The target is a DUF61 family protein from Sulfolobaceae, possibly a single domain of it: MSLEDQVLKFLTDISRKEEEIEYLIINMYKPQLESKGVKLAKIKREFLIDDQGVLRIGLSLPIMYYEEGDEIYLFLAKNYADYSTIEQLLIREKILKSKFSKKVRSFLVAFAIPKKYYDLALKLGIEVVSEKIIS

The starting design is an 84-residue minibinder: PPNVSPADRRMYERFRRKIERFQKAVRRAEDEEAAKVLQEMREDVAEFEASGSPLYEAAMDELRKALIRALFILRARRREEERQ

In silico complex, binder last:
Amino acid sequence: MSLEDQVLKFLTDISRKEEEIEYLIINMYKPQLESKGVKLAKIKREFLIDDQGVLRIGLSLPIMYYEEGDEIYLFLAKNYADYSTIEQLLIREKILKSKFSKKVRSFLVAFAIPKKYYDLALKLGIEVVSEKIIS
Amino acid sequence: PPNVSPADRRMYERFRRKIERFQKAVRRAEDEEAAKVLQEMREDVAEFEASGSPLYEAAMDELRKALIRALFILRARRREEERQ
Repeated sequence: MSLEDQVLKFLTDISRKEEEIEYLIINMYKPQLESKGVKLAKIKREFLIDDQGVLRIGLSLPIMYYEEGDEIYLFLAKNYADYSTIEQLLIREKILKSKFSKKVRSFLVAFAIPKKYYDLALKLGIEVVSEKIIS
Repeated sequence: PPNVSPADRRMYERFRRKIERFQKAVRRAEDEEAAKVLQEMREDVAEFEASGSPLYEAAMDELRKALIRALFILRARRREEERQ
């Protein structure tokens, strides 16, 4: 196991507060996100309410996002992304579209992602920022 | 935090010094040393958590930052090696 893999595993094992790690991960990828037009200072954490019953009326989900112009920038950051990460983004994306009638740019930011989920995210129009794609 | 004992402070400072050793080894590309210190810190985290010290969360915050910085450095090295 490479040193990089060992560091990633240790960070994952000690990451008990996902929101804390989420902000750190996003900031680590600041240059890549800025090159895609993301304004990190505008990112806010709120609870998204499912008013239209996309999944269930009254459902409350934590999100990181901001609005700019006719677009919404949606974020989810993980140490290790998986299928659940993609599902969480898709659900939030759909609820946002139901509330704002705006284009949503969804960003999956991760230290690592298995190739099959990287490929799936791209097929679904999710923009992926990750350093390690695990085969 | 209030009521930090001298023993808690000594444990925290010893742990911080290992974080510094790890960061130094990563910056110098001394990967065997970095891996050794990383394993030592993994063992120390378990002991630190079991101690119930009020400084545990502060130590974990510093460790997480150091690990993220290490990932950035290691990824930059790997990308450069792949370009060559």

The starting site centres on a target helix whose Leu3, Val7, Leu8, Phe10, Leu11 and Ile14 form a hydrophobic stripe. Binder helices 2 and 3 cover most of it, and their arginines form salt bridges with target Glu4, Asp13, Glu20 and Glu131. All structures and binding outcomes here come from computation, not experiment. Each candidate is made from, and compared with, the best design so far, called the template.

## Candidate 1

With p.Ile68Val, p.Arg75Lys and p.Arg79Leu in helix 3, the modelled interface is essentially unchanged. Val68 keeps the contacts with target Leu11, Leu24 and Met28 and adds Phe111. Lys75 and Leu79 meet target Tyr80, while contacts with target Tyr29 and Glu131 disappear, including binder Arg78's salt bridge to the latter. Gains and losses may cancel, and the template stays.

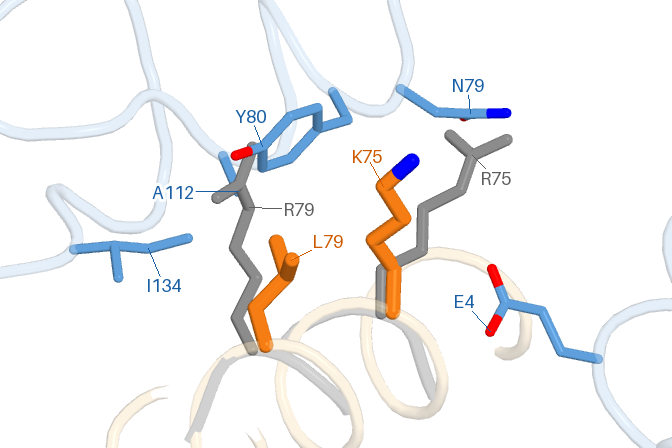
p.Arg75Lys and p.Arg79Leu near target Glu4, Tyr80 and Ile134, with the old binder laid onto the new pose (old side chains gray, new ones orange, target residues blue). Here and below, any dashes link polar atoms that lie close in one sampled model; the discussion ignores those that don't recur across predictions.

## Candidate 2

Combining p.Met41Glu in helix 2 with p.Arg75Leu in helix 3 makes the modelled interface deteriorate. No reliable pose emerges. In the template, Met41 lies against target Phe10 and Arg75 against target Tyr29 and Glu131, so a charge beside the phenyl ring is one plausible cost.

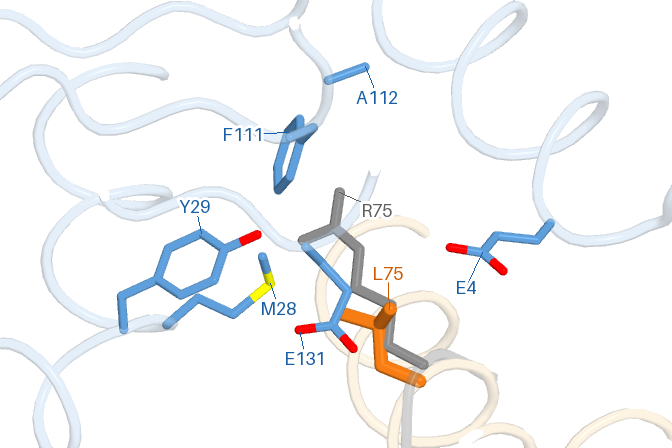
p.Arg75Leu laid onto the template's pose, near target Glu4, Tyr29 and Glu131.

## Candidate 3

Helix 3 takes p.Arg64Phe, p.Leu67Val and p.Ala70Asn, and the modelled interface deteriorates sharply. The binder's placement is uncertain. Phenylalanine cannot reproduce Arg64's salt bridge to target Glu20 or its hydrogen bond to the Ile14 backbone. Valine shortens the reach toward target Val7, Phe10 and Leu11, and asparagine brings polarity near Val7. Any of these could contribute.

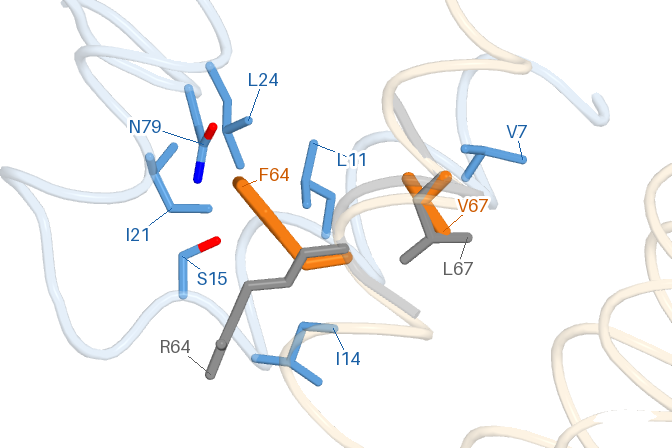
p.Arg64Phe and p.Leu67Val laid onto the template's pose, with target Val7, Leu11 and Ile14.

## Candidate 4

After p.Leu38Asn in helix 2 and p.Arg75Lys and p.Arg79Glu in helix 3, the modelled interface holds about level. Asn38 only grazes target Gln6, Val7 and Phe10, which leucine covers. Lys75 trades target Tyr29 and Glu131 for Tyr80, which binder Glu79 just brushes. Leucine at 38 seems dispensable here, but the template is retained.

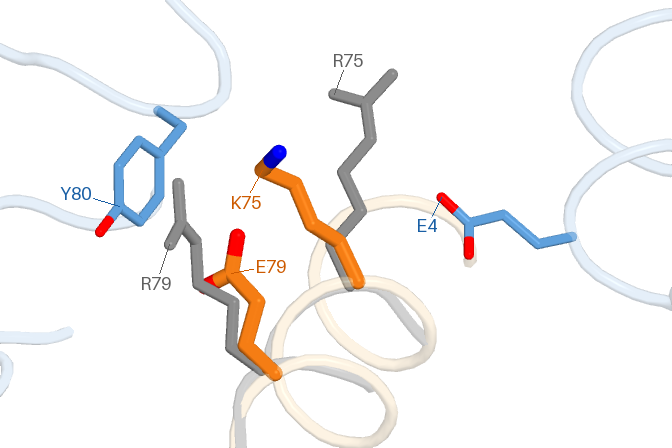
p.Arg75Lys and p.Arg79Glu near target Glu4 and Tyr80, with the old binder laid onto the new pose.

## Candidate 5

The helix 3 mutations p.Ile68Tyr, p.Ala70Lys and p.Leu74Ile cause the modelled interface to deteriorate. In the template, these positions face target Leu11, Leu24 and Met28, then Val7, then Leu3 and Glu4, respectively. Added bulk or charge may fit this largely nonpolar surface poorly, though there is no dependable pose to confirm it.

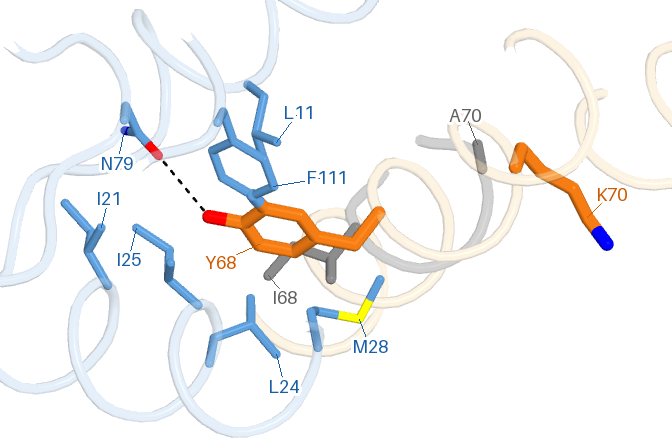
p.Ile68Tyr and p.Ala70Lys, with target Leu11, Leu24, Met28 and Phe111.

## Candidate 6

This candidate carries p.Phe22Arg in helix 1 with p.Asp61Lys and p.Arg78Glu in helix 3. The modelled interface deteriorates, and the binding geometry is unresolved. Lys61 could relieve repulsion from target Glu20. However, Arg22 replaces a nonpolar partner of target Val7, and Glu78 puts an acid where arginine pairs with target Glu4 and Glu131, probably outweighing any relief.

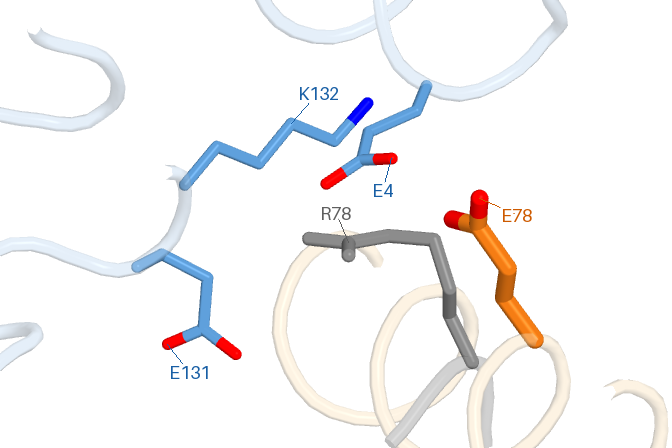
p.Arg78Glu beside target Glu4, Glu131 and Lys132.

## Candidate 7

With the loop mutations p.Asn3Tyr and p.Gly52Pro, plus p.Glu49Tyr in helix 2, the modelled interface improves. None of the original residues has a steady contact. Now Tyr49 lies against target Lys17 and Ile21, and Pro52 against target Asn79, while Tyr3 has no consistent partner. The two rings plausibly help by burying more surface, although no mutation is tested alone.

The pose also shifts. Binder Met60 reaches target Ile14 and binder Arg75 reaches target Glu4. Arg64 gains a salt bridge to target Glu18 but loses Leu11 and its hydrogen bond to Ile14, and binder Met41 draws back from target Phe10. This candidate becomes the template.

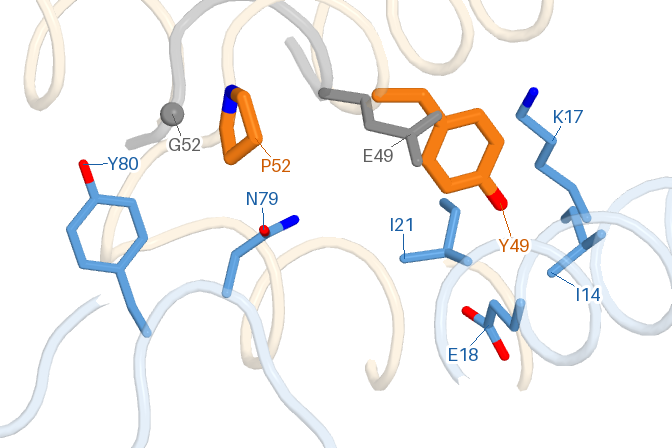
p.Glu49Tyr and p.Gly52Pro near target Lys17, Ile21 and Asn79, with the old binder laid onto the new pose.

## Candidate 8

Introducing p.Met60Asn and p.Leu67Met into helix 3 makes the modelled interface deteriorate. Position 60 exchanges hydrophobic contact with target Ile14 for a hydrogen bond to Glu18, while Met67 keeps leucine's partners, target Val7, Phe10 and Leu11. Less cover for Ile14, or methionine's greater flexibility, may be responsible.

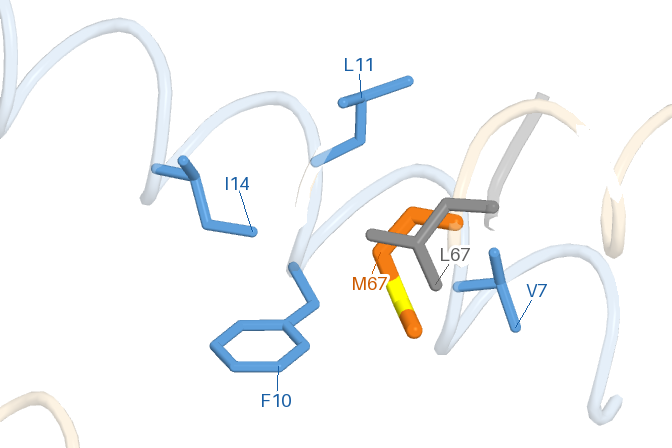
p.Leu67Met among target Val7, Phe10, Leu11 and Ile14.

## Candidate 9

Under p.Phe22Gly in helix 1, p.Met41Ile in helix 2 and p.Pro52Tyr in the following loop, the modelled interface deteriorates. Ile41 sits more firmly against target Phe10 than methionine does, but position 22 loses target Val7 and position 52 loses target Asn79. Those losses probably dominate, and glycine may also loosen helix 1.

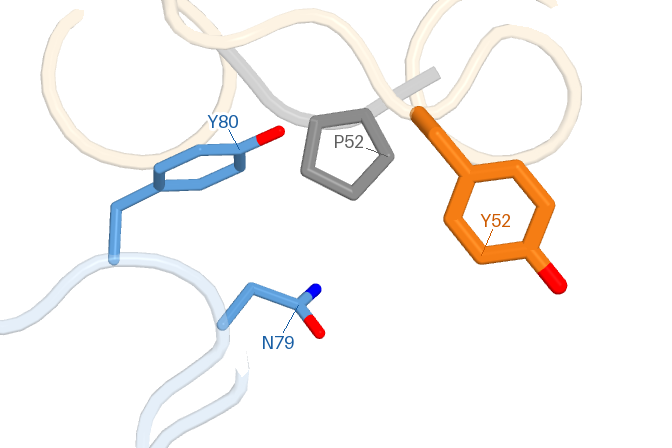
p.Pro52Tyr with target Asn79 and Tyr80.

## Candidate 10

Helix 2 receives p.Leu38Asn and p.Met41Ile, and the modelled interface improves. Ile41 turns a glancing contact with target Phe10 into steady packing, while Asn38 leaves target Val7 and only skims Gln6 and Phe10. Elsewhere, binder Tyr3 gains target Ile134. Since Asn38 also appears in the neutral candidate 4, isoleucine is the likelier contributor, but neither mutation is isolated. Both pass into the new template.

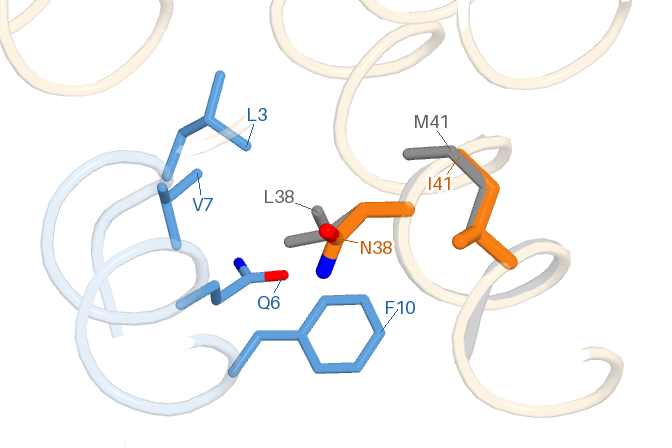
p.Leu38Asn and p.Met41Ile facing target Leu3, Gln6, Val7 and Phe10.

## Candidate 11

Pairing p.Tyr49Leu in helix 2 with p.Leu67Val in helix 3 brings a large deterioration in the modelled interface. Leu49 retains target Lys17 and Ile21, but Val67 no longer reaches target Val7, suggesting that valine is too short. Binder Val45 also loses target Phe10, and binder Tyr3 loses the template's contacts with target Pro114 and the Ala81 backbone.

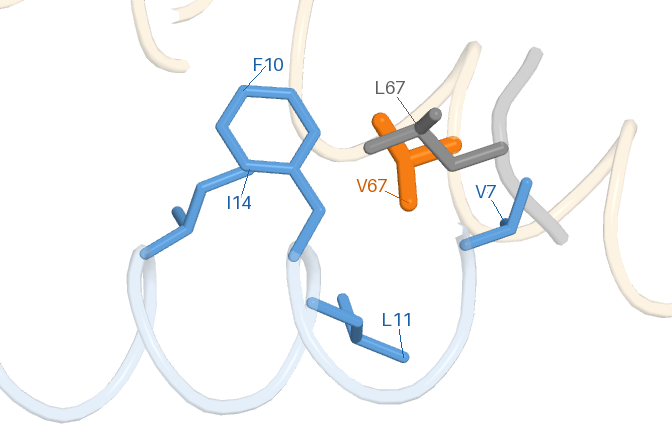
p.Leu67Val opposite target Val7, Phe10, Leu11 and Ile14.

## Candidate 12

With p.Arg42Trp in helix 2 and p.Arg78Tyr in helix 3, the modelled interface deteriorates markedly. Trp42 contacts target Phe10, Asp13 and Lys17, while Tyr78 finds no lasting partner. The arginines' salt bridges to target Asp13 and Glu4 are gone, and binder Tyr3 loses target Tyr80, Ala81 and Pro114. Aromatic bulk appears to be a poor substitute for these charge pairs.

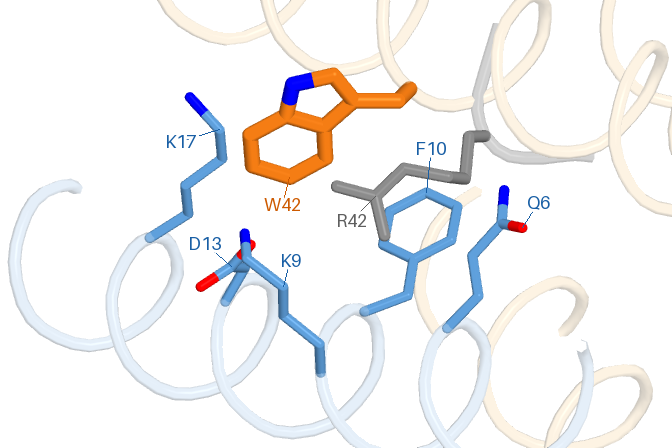
p.Arg42Trp near target Lys9, Phe10, Asp13 and Lys17.

## Candidate 13

The helix 2 reversion p.Ile41Met comes with p.Arg75His in helix 3. The modelled interface deteriorates steeply. Met41 still meets target Phe10, but the shorter, mostly neutral His75 hardly reaches target Glu4 and forms no salt bridge. Binder Ile68 also loses target Leu11. The missing charge pair is a likely cause, possibly compounded by the reversion.

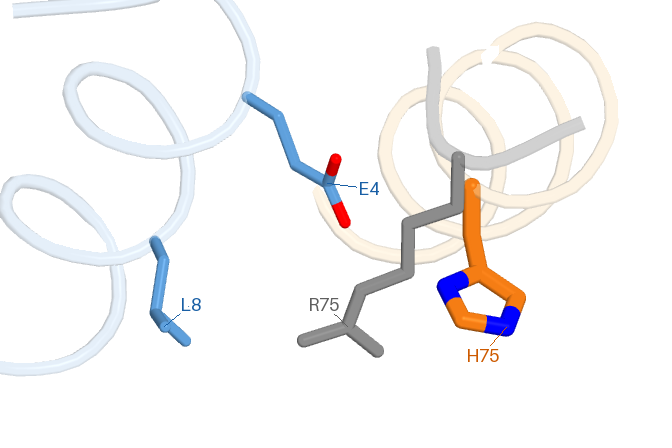
p.Arg75His with target Glu4 and Leu8.

## Candidate 14

When p.Phe22Ile in helix 1 joins p.Leu74Arg in helix 3, the modelled interface deteriorates severely. The binder cannot be placed reliably. In the template, Phe22 covers target Val7 and Leu74 covers target Leu3 and Glu4. A smaller residue and a charged one may disrupt this packing, despite the nearby acid.

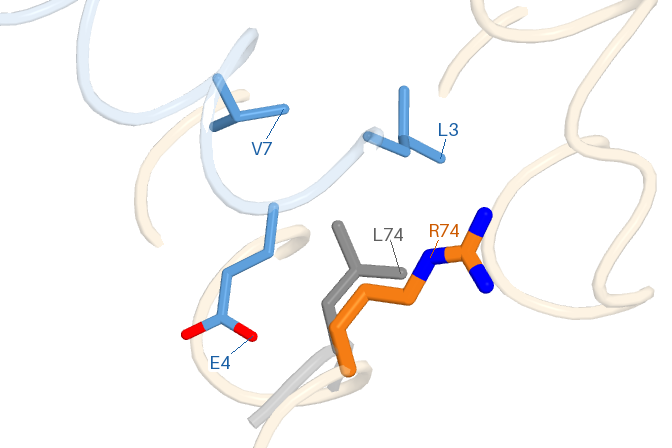
p.Leu74Arg laid onto the template's pose, near target Leu3, Glu4 and Val7.

## Candidate 15

The loop mutation p.Pro52Leu and helix 3's p.Arg78His make the modelled interface deteriorate greatly. Leu52 keeps only a trace of proline's contact with target Asn79 and none with Tyr80, and His78 loses the salt bridge to target Glu4. Binder Pro54 and Tyr3 also shed contacts, suggesting that proline at 52 helps position the loops.

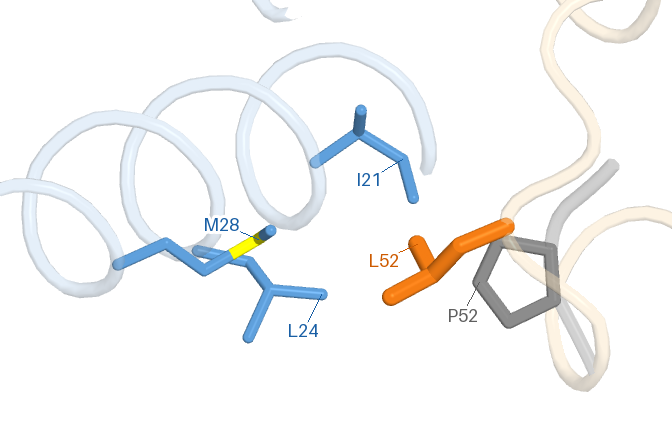
p.Pro52Leu with target Ile21, Leu24 and Met28, the old binder laid onto the new pose.

## Candidate 16

With p.Arg9Tyr, p.Glu40Gln and p.Glu57Asp, in helices 1, 2 and 3 respectively, the modelled interface improves. Positions 9 and 40 have no steady target contact before or after. The shorter Asp57 preserves glutamate's packing and salt bridge with target Lys78, but sits near the like charge of target Asp82. The contacts do not explain the gain. All three mutations enter the template.

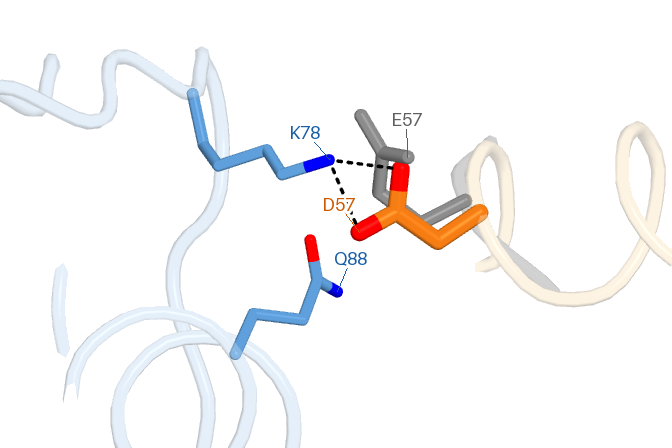
p.Glu57Asp beside target Lys78 and Gln88.

## Candidate 17

Here p.Pro52Ile and p.Pro54Tyr in the loop accompany p.Arg75Asn in helix 3, and the modelled interface deteriorates heavily. No trustworthy pose results. Both template prolines rest against target Tyr80, with Pro52 also meeting target Asn79, and Arg75 pairs with target Glu4. Losing loop rigidity along with that charge could account for the drop.

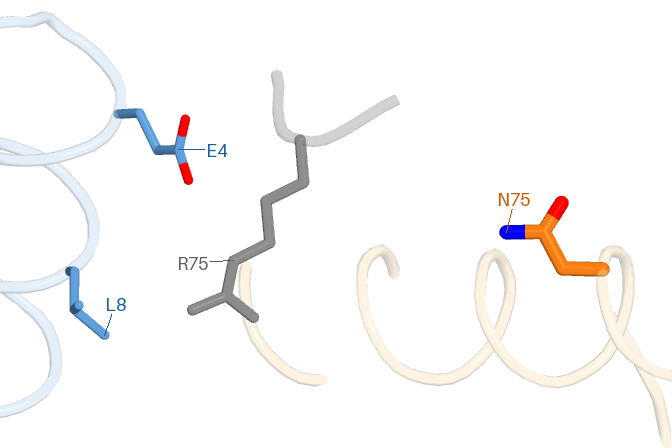
p.Arg75Asn laid onto the template's pose, near target Glu4 and Leu8.

## Candidate 18

Following p.Pro52Tyr in the loop and p.Leu67Tyr and p.Ile68Trp in helix 3, the modelled interface deteriorates sharply. Tyr52 loses target Asn79 and Tyr80, and binder Tyr3 loses target Ala81 and Pro114. Tyr67 still meets target Val7, Phe10 and Leu11, and Trp68 still meets Leu11, though their bulk may distort the fit.

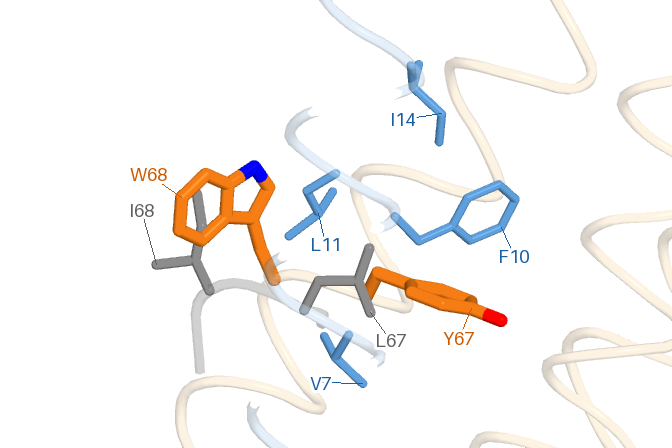
p.Leu67Tyr and p.Ile68Trp with target Val7, Phe10, Leu11 and Ile14.

## The resulting design

Candidate 16 is the best overall, with a confidently predicted interface that improves greatly on the start. It carries p.Asn3Tyr, p.Arg9Tyr, p.Leu38Asn, p.Glu40Gln, p.Met41Ile, p.Glu49Tyr, p.Gly52Pro and p.Glu57Asp.

Its sequence is: PPYVSPADYRMYERFRRKIERFQKAVRRAEDEEAAKVNQQIREDVAEFYASPSPLYDAAMDELRKALIRALFILRARRREEERQ

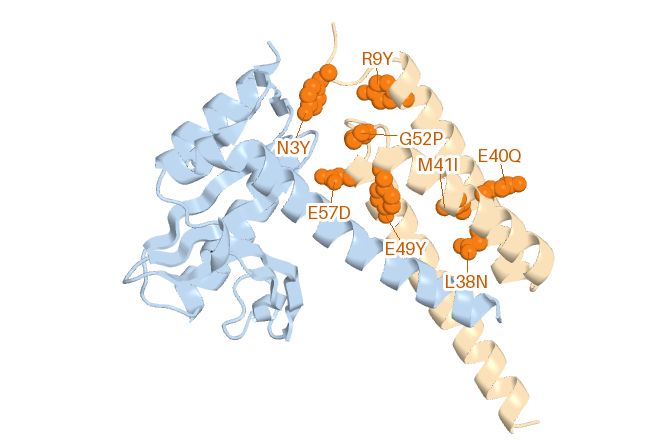
The final complex, with the target pale blue, the binder pale orange and side chains that differ from the start as orange spheres.

## What the target wants

The predictions favor close nonpolar cover over the target's hydrophobic stripe. Binder Leu67 lies at the centre, across target Val7, Phe10 and Leu11. Binder Ile41, Val45 and Leu63 surround that phenylalanine, while Phe22, Met60, Ile68, Leu71 and Leu74 cover the rest of the stripe. Binder position 38 tolerates a polar residue.

Around the rim, they favor complementary charges: binder Arg42 with target Asp13, Arg64 with target Glu18, Arg75 and Arg78 with target Glu4, and an acid at 57 with target Lys78. They also favor a wider footprint. Binder Tyr49 covers target Lys17 and Ile21, and prolines at 52 and 54 meet the target's Asn79–Tyr80 loop. Binder Tyr3 nestles against target Tyr80, Pro114 and Ile134, hydrogen bonding to the Ala81 and Ala112 backbones.

Because the mutations come in groups, rules for single positions remain inferences. Within that limit, the predictions argue against resizing Leu67, putting charges on the hydrophobic stripe, replacing Phe22 or the prolines at 52 and 54, and exchanging the salt-bridging arginines for neutral or acidic residues.